Engineer: The target is an HTH cro/C1-type domain-containing protein from Actinomycetes.

Target sequence: MAALLREALGGSLRRVRTDQGRTLREVSTDARVSLGYLSEIERGQKEASSELLSAICHALDVEVADLLLDVSTAMRRRTTIAEDTKVVIPPPADSAAAGRPRGTSALSAA

Starting nanobody, numbered sequentially along the chain: QVQLQESGGGLVQAGGSLRLSCTTSGRTSVIKASSWFRQAPGEEREFVGAISSRSGRPYYADSVKGRFTISRDNAKNTFYLQMNSLKTEDTAVYYCAAGLSLLGLRNTEGYDYWGQGTQVTVSS

Modelled complex:
Amino acid sequence: MAALLREALGGSLRRVRTDQGRTLREVSTDARVSLGYLSEIERGQKEASSELLSAICHALDVEVADLLLDVSTAMRRRTTIAEDTKVVIPPPADSAAAGRPRGTSALSAA
Amino acid sequence: QVQLQESGGGLVQAGGSLRLSCTTSGRTSVIKASSWFRQAPGEEREFVGAISSRSGRPYYADSVKGRFTISRDNAKNTFYLQMNSLKTEDTAVYYCAAGLSLLGLRNTEGYDYWGQGTQVTVSS
């Protein structure tokens, strides 16, 4: 649970930063956090306090609420994929459908 | 609902300048990112630049940095693309777009509202 949240949060922060074309150094300077600590947060290896998260989001010019919605969406996608990969036992041996998994065929892009 | 309308497109010689305008109307207070994309025939829409409603910070594609400038006038609900030192490679239909966040800034999926496009043609 906590590792999934840290990974989703770090991933969302990394996506926002790289999409803006900004380096770890630029954002860490603006957020007044060490480059190494920001890197660990983005990789899901450290938790950001609420104050630090707010500072990073401010440096990235995004609202915390919007970031958290992205995190929530990412966590739901991971949960849905995991549930869909619990494959039911295949049909009997003479089934013509044996080449295609029964998991979800498409994820909605959001 | 937000509506966007581009204007200012046209024909210009290489090395010249052109300024595009995008007028926004409707529920404009929800707009967090205002952007320009372009599309040449047979190509996908390409990010050109964006500006944050919150901070006014601009963002640019590498291919246009130093030549293009994004600005906005909140009193007129309008944002602009000033294009200088134009090249024939800049020939495209230019679209303005508006998004509800800065998430996905460089991707078309990050924008909820689009204009109809305006043609910019740069002749040699």

Analyst: All structures and binding outcomes here are computed predictions, not assay results.

Engineer: What happens if we swap the binder's serine 53 to leucine and tyrosine 111 to glutamine?

Analyst: Predicted binding is essentially unchanged. Neither position touches the target consistently, before or after. Binder Leu105 loses its contact with target Gln20, at no evident cost. The starting design remains the current lead.

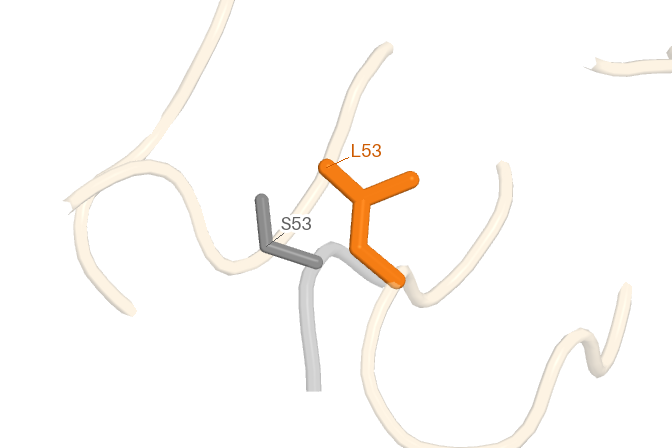
Serine 53 to leucine, with the old side chain gray and the new one orange; target residues, blue in close-ups, are too distant to appear. Only one of the repeated predictions is pictured each time, with dashes for its possible hydrogen bonds; only those that persist from model to model count as bonds in the text.

Engineer: And lysine 32 to arginine, in CDR1?

Analyst: Predicted affinity holds level, so Lys32 stays. Its salt bridge to target Glu63 dwindles to a glancing contact with arginine, suggesting that the bridge contributes little.

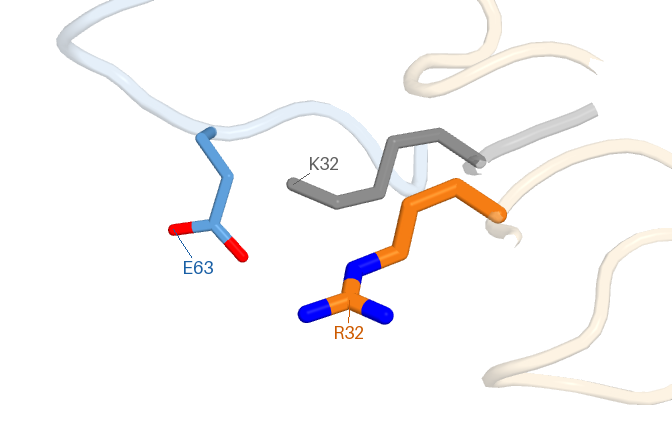
Lysine 32 to arginine, beside target Glu63.

Engineer: What about glycine 104 to serine, in CDR3?

Analyst: Predicted binding is improved, and this variant becomes the current lead. Both residues only graze target Asp19, but the binder's neighboring Leu103 now rests against target Val62 and Leu67. Serine is less flexible than glycine and may steady the loop in a shape that seats that leucine.

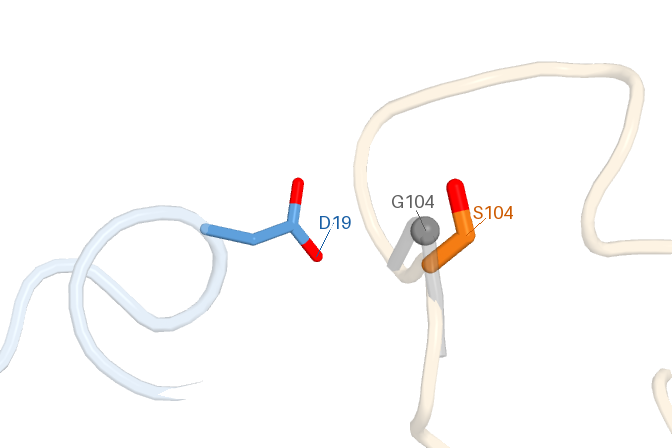
Glycine 104 to serine, near target Asp19.

Engineer: How does leucine 103 to histidine fare?

Analyst: It brings a large predicted loss, and we keep leucine. Leu103 lies against target Val62, Asp66 and Leu67, whereas histidine meets target Asp70 instead. Binder Ser101 picks up contact with Asp66, but that apparently cannot replace a hydrophobic side chain on the valine and leucine patch.

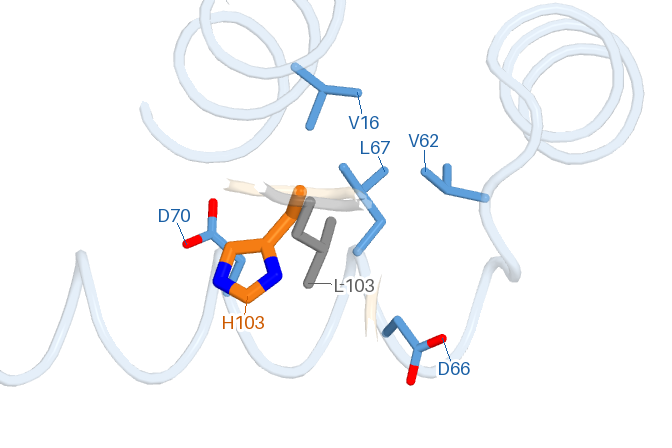
Leucine 103 to histidine, with target Val16, Val62, Asp66, Leu67 and Asp70.

Engineer: Suppose we change leucine 105 to isoleucine.

Analyst: Predicted affinity increases, and Ile105 joins the current lead. Either residue makes a backbone hydrogen bond to target Asp19 and sits against target Gln20, so the contacts don't explain the gain. Isoleucine branches closer to the backbone, which might restrain the loop.

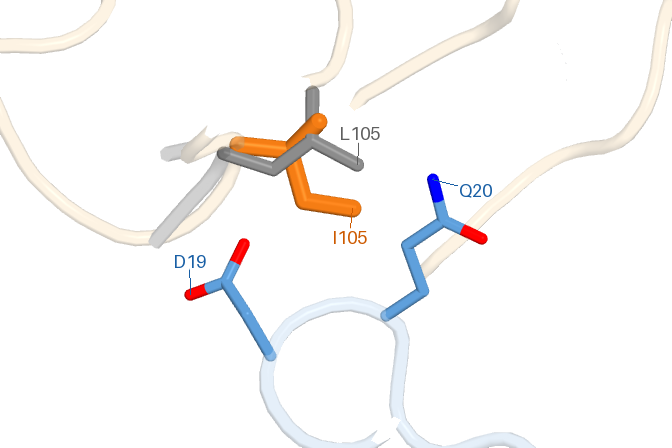
Leucine 105 to isoleucine, beside target Asp19 and Gln20.

Engineer: What about leucine 102 to glutamate together with arginine 106 to glutamate?

Analyst: Predicted binding is greatly reduced, so neither is kept. In the current lead, Leu102 contacts target Asp61 and Arg106 hydrogen-bonds to target Asp19. The variant has no reliable placement on the target. Repulsion between the new glutamates and those aspartates is plausible, though the two swaps can't be judged separately.

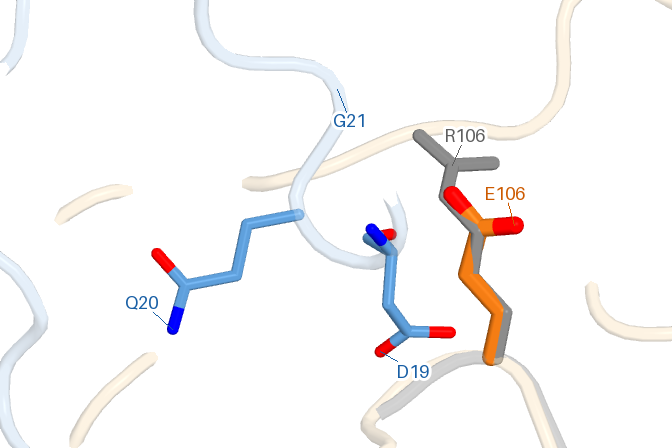
Arginine 106 to glutamate, overlaid on the earlier pose, with target Asp19, Gln20 and Gly21.

Engineer: And tyrosine 59 to phenylalanine with serine 104 to proline?

Analyst: Predicted affinity decreases sharply, and the current lead stands. Position 59 still meets target Gln20, and 104 still brushes target Asp19, but the binder shifts. Its Leu103 trades target Leu67 for Val16, its Leu102 reaches target Val62, and its Arg54 stops resting on target His58. Proline may distort the loop, although the missing tyrosine hydroxyl could also matter.

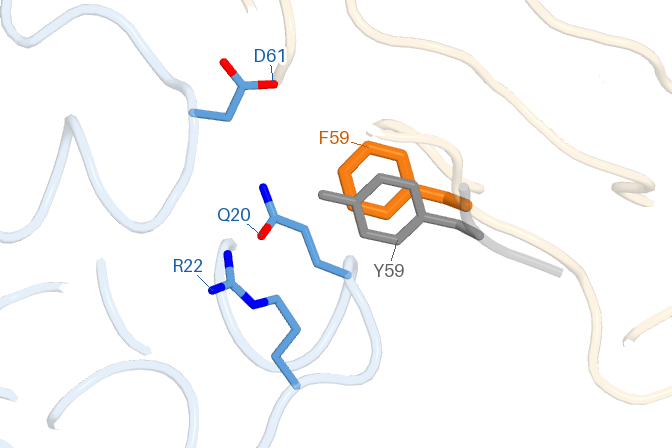
Tyrosine 59 to phenylalanine, with target Gln20, Arg22 and Asp61.

Engineer: What does serine 101 to threonine do?

Analyst: It leaves predicted binding about the same and isn't carried forward. Both small side chains lie against target Asp66. Binder Arg106 loses its backbone hydrogen bond to target Asp19 without a clear penalty.

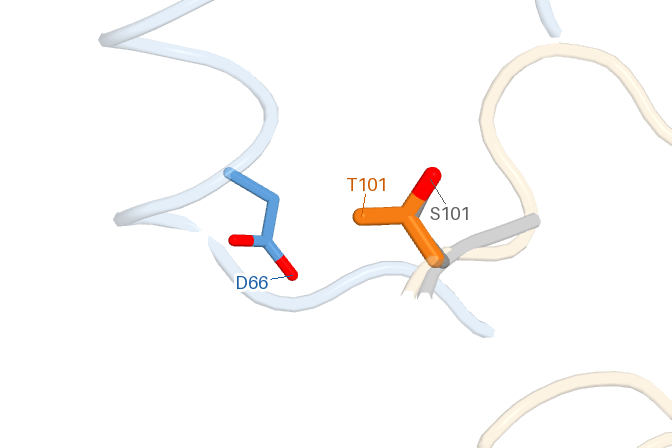
Serine 101 to threonine beside target Asp66, with the old binder overlaid on the new pose.

Engineer: How about arginine 106 to tyrosine?

Analyst: The predicted loss is large, so arginine stays. Arg106 lies along target Asp19, with hydrogen bonds involving the backbone of each. With tyrosine, no dependable binding pose emerges. A rigid, neutral ring probably cannot follow this acidic site as a flexible, positive arginine does.

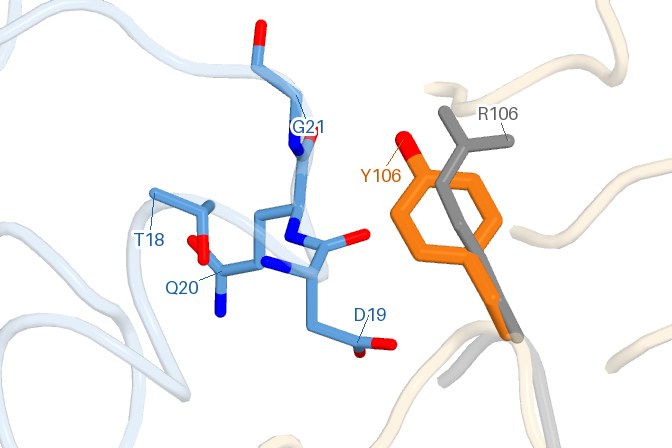
Arginine 106 to tyrosine, overlaid on the earlier pose, with target Thr18, Asp19, Gln20 and Gly21.

Engineer: And isoleucine 105 to tyrosine?

Analyst: Predicted binding is strongly reduced, and we retain isoleucine. Ile105 holds target Asp19 through its backbone and touches target Gln20, while the variant can't be placed with confidence. Since leucine and isoleucine both fit, the ring may be too bulky.

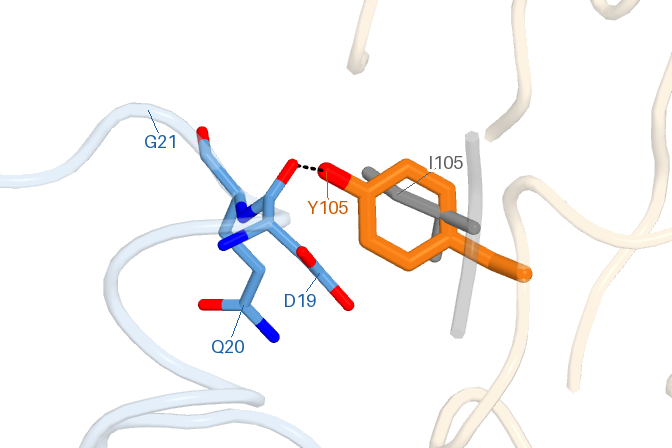
Isoleucine 105 to tyrosine, near target Asp19, Gln20 and Gly21.

Engineer: In CDR2, what comes of serine 52 to glycine plus serine 55 to arginine?

Analyst: There is no real change in predicted affinity, so both serines remain. Each hydrogen-bonds to target Asp61. Gly52 nearly loses touch with it, while Arg55 bonds to it through the backbone, forms a salt bridge with target Asp30 and hydrogen-bonds to the backbone of target His58 and Ala59. Binder Arg54 no longer rests on His58. The gains and losses may cancel.

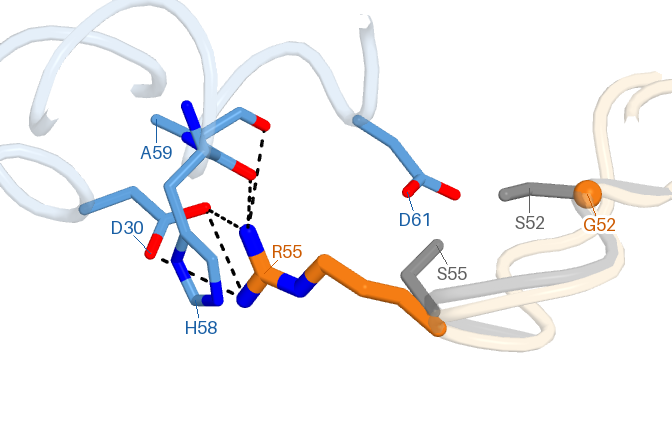
Serine 52 to glycine and serine 55 to arginine, with target Asp30, His58, Ala59 and Asp61, the old binder overlaid on the new pose.

Engineer: What if we swap arginine 57 to glutamate?

Analyst: Predicted affinity decreases steeply, and the swap is dropped. Although Arg57 sits near the target's positive Arg22, it forms salt bridges with target Glu26 and Asp30. Glutamate loses both and only skims target Asp61, and binder Arg54 slips off target His58. The two acids seem to set the charge preference here.

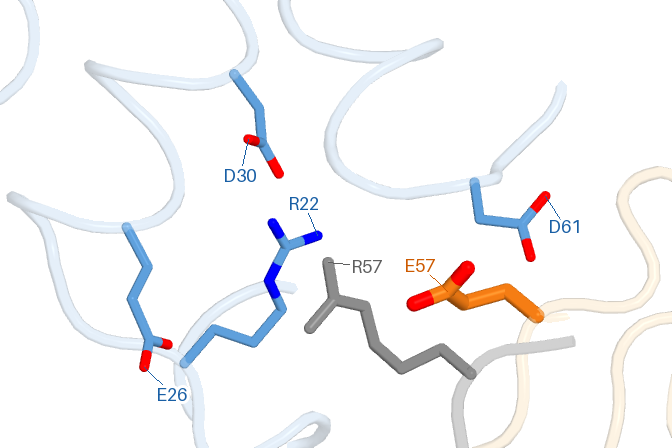
Arginine 57 to glutamate, with target Arg22, Glu26, Asp30 and Asp61.

Engineer: And serine 52 to tyrosine?

Analyst: That gives a large predicted loss, so Ser52 stays. Tyrosine still touches target Asp61 but hydrogen-bonds to target Gln20 instead. Binder Arg57 switches a salt bridge from target Glu26 to Asp61, and binder Leu103 adds contacts with target Val16 and Asp70. Glycine is tolerated here alongside Arg55, so bulk that rearranges the interface may matter more than the lost serine bond.

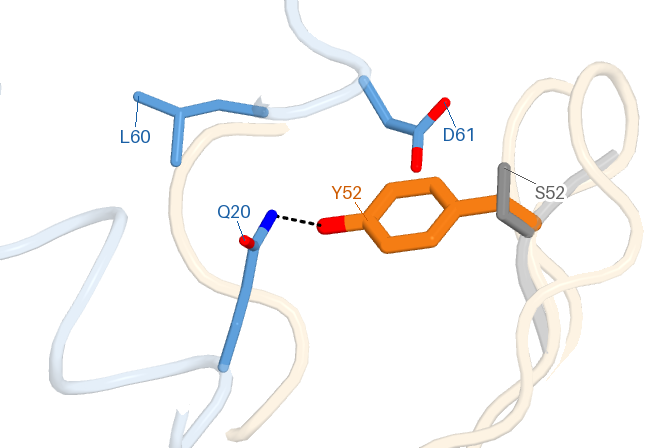
Serine 52 to tyrosine, with target Gln20, Leu60 and Asp61.

Engineer: How does serine 104 to aspartate do with arginine 106 to lysine?

Analyst: Predicted binding is much reduced, and neither is adopted. Asp104 puts a negative charge near target Asp19, while Lys106 touches that residue without arginine's hydrogen bonds. Either could account for the loss.

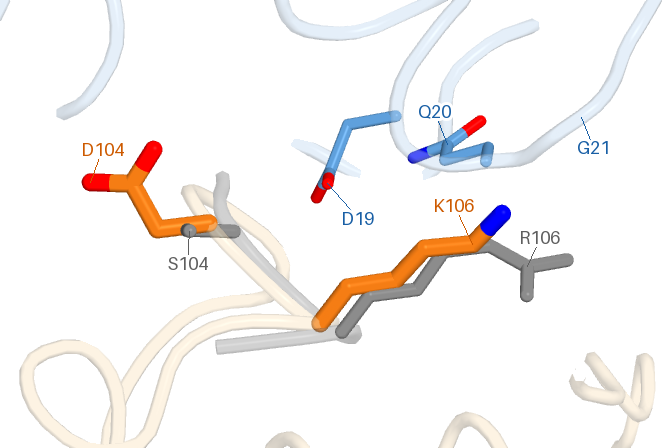
Serine 104 to aspartate and arginine 106 to lysine, near target Asp19, Gln20 and Gly21.

Engineer: What about leucine 100 to asparagine?

Analyst: Predicted binding is effectively unchanged, as is the current lead. Both residues scarcely reach target Asp66, which may be why polarity matters little here.

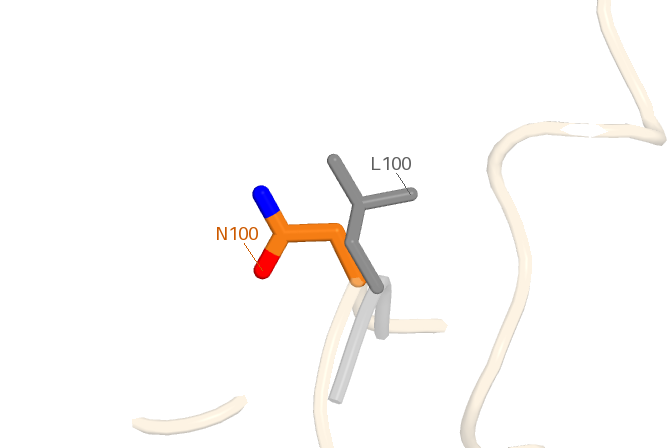
Leucine 100 to asparagine, with no target residue near enough to draw.

Engineer: And serine 101 to tyrosine?

Analyst: Predicted affinity decreases, so the swap is set aside. Tyrosine contacts target Asp66 as serine does. Binder Lys32 gains a salt bridge to Asp66, while binder Arg54 loses its packing against target His58. The contacts give no clear cause, though the ring may be harder to accommodate than serine or threonine.

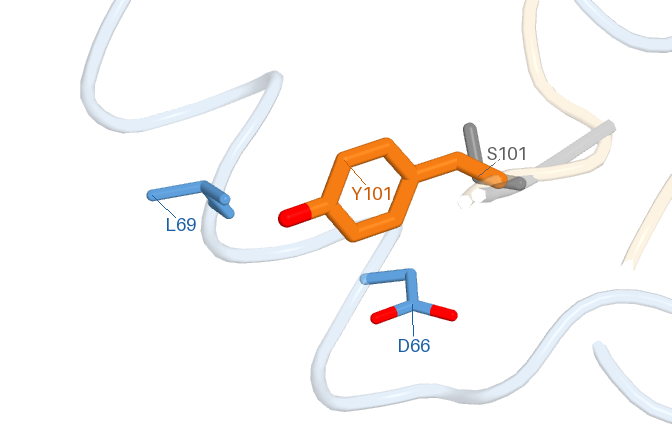
Serine 101 to tyrosine near target Asp66 and Leu69, with the old binder overlaid on the new pose.

Engineer: Suppose we pair valine 30 to isoleucine with serine 101 to asparagine.

Analyst: The result is a predicted gain, and both enter the current lead. Position 30 has no lasting target contact either way, and Asn101 touches target Asp66 more lightly than serine. Binder Ile105 now also leans on target Asp19, while binder Arg54 comes off target His58. CDR3 may settle differently, but neither swap can be credited alone.

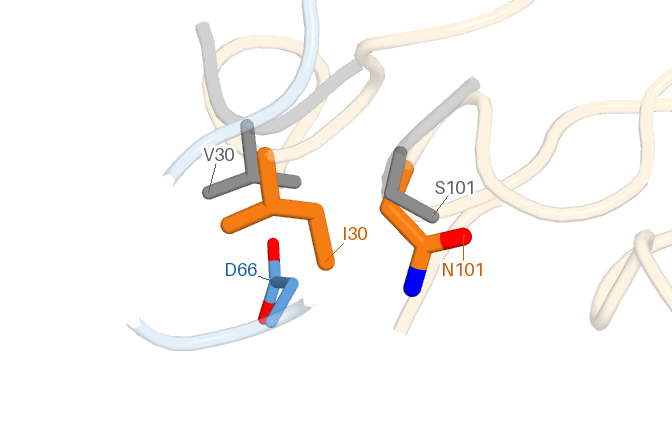
Valine 30 to isoleucine and serine 101 to asparagine, with target Asp66.

Engineer: What about serine 104 to arginine with arginine 106 to lysine?

Analyst: Predicted binding is reduced, and we keep neither. Where Ser104 grazes target Asp19, arginine bridges to target Asp70 but approaches the like-charged target Arg15. Lys106 touches target Asp19 and Gln20 without hydrogen bonds. Binder Tyr59 gains a hydrogen bond to target Asp61, but binder Arg57 loses its bridge to target Asp30, and binder Ile105 its packing against Asp19. Both lysine variants lose ground, which suggests that charge alone is insufficient at 106, though neither isolates that swap.

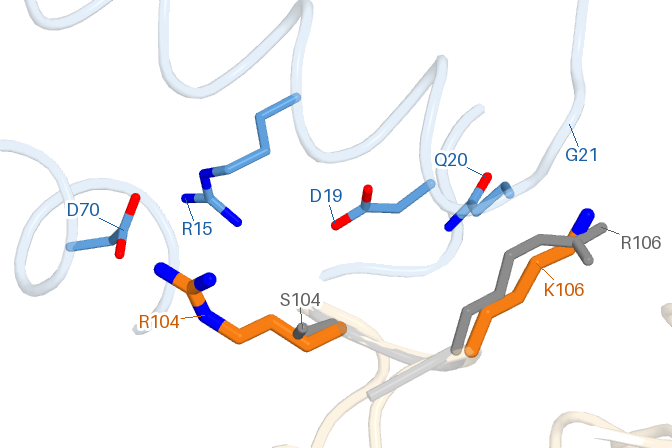
Serine 104 to arginine and arginine 106 to lysine, with target Arg15, Asp19, Gln20, Gly21 and Asp70.

Engineer: And alanine 33 to valine with proline 58 to threonine?

Analyst: Predicted binding is improved, making this the current lead. Neither position contacts the target steadily, before or after, but the pose shifts. Binder Arg54, Arg57 and Leu102 settle against target His58, Arg22 and Asp61, respectively. One or both swaps may act indirectly, by repositioning the loops.

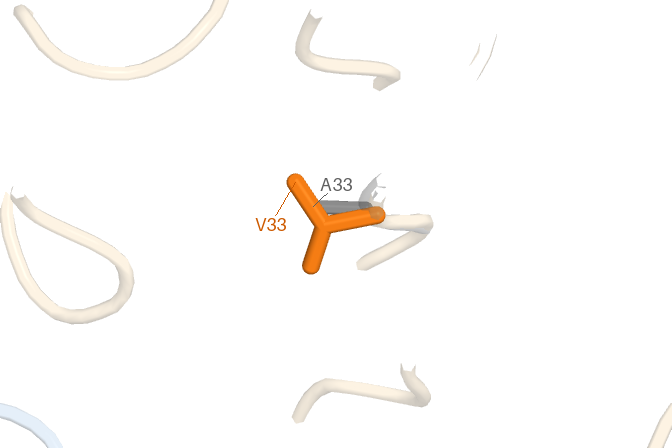
Alanine 33 to valine, with the old binder overlaid on the new pose and no target residue near enough to draw.

Engineer: Which design comes out best overall?

Analyst: That one, with a large predicted gain over the start. It carries Ile30, Val33, Thr58, Asn101, Ser104 and Ile105, and its interface is modelled with confidence.

Final sequence: QVQLQESGGGLVQAGGSLRLSCTTSGRTSIIKVSSWFRQAPGEEREFVGAISSRSGRTYYADSVKGRFTISRDNAKNTFYLQMNSLKTEDTAVYYCAAGLNLLSIRNTEGYDYWGQGTQVTVSS

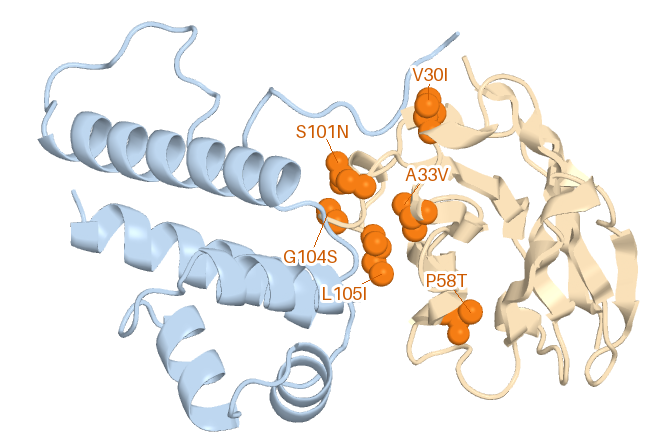
The final complex, with the target pale blue, the binder pale orange and side chains that differ from the start as orange spheres.

Engineer: So what does this target want from a binder?

Analyst: The predictions favor arginines and hydrogen-bond donors facing its acidic residues, plus a leucine on its hydrophobic patch. In CDR2, small Ser52 and Ser55 hydrogen-bond to target Asp61, Arg54 engages target His58 and Asp61, Arg57 bridges to target Glu26 and Asp30, and Tyr59 rests on target Gln20. In CDR3, Leu102 meets target Asp61, Leu103 covers target Val62, Asp66 and Leu67, and Ile105 and Arg106 together hold target Asp19 and Gln20.

They also favor modest changes around those contacts, such as serine at 104 and isoleucine at 105. They disfavor glutamate at 57, histidine at 103 and bulky tyrosine at 52, 101, 105 or 106. On the weaker evidence of paired swaps, they also argue against acids at 102, 104 or 106, proline or arginine at 104, and lysine at 106.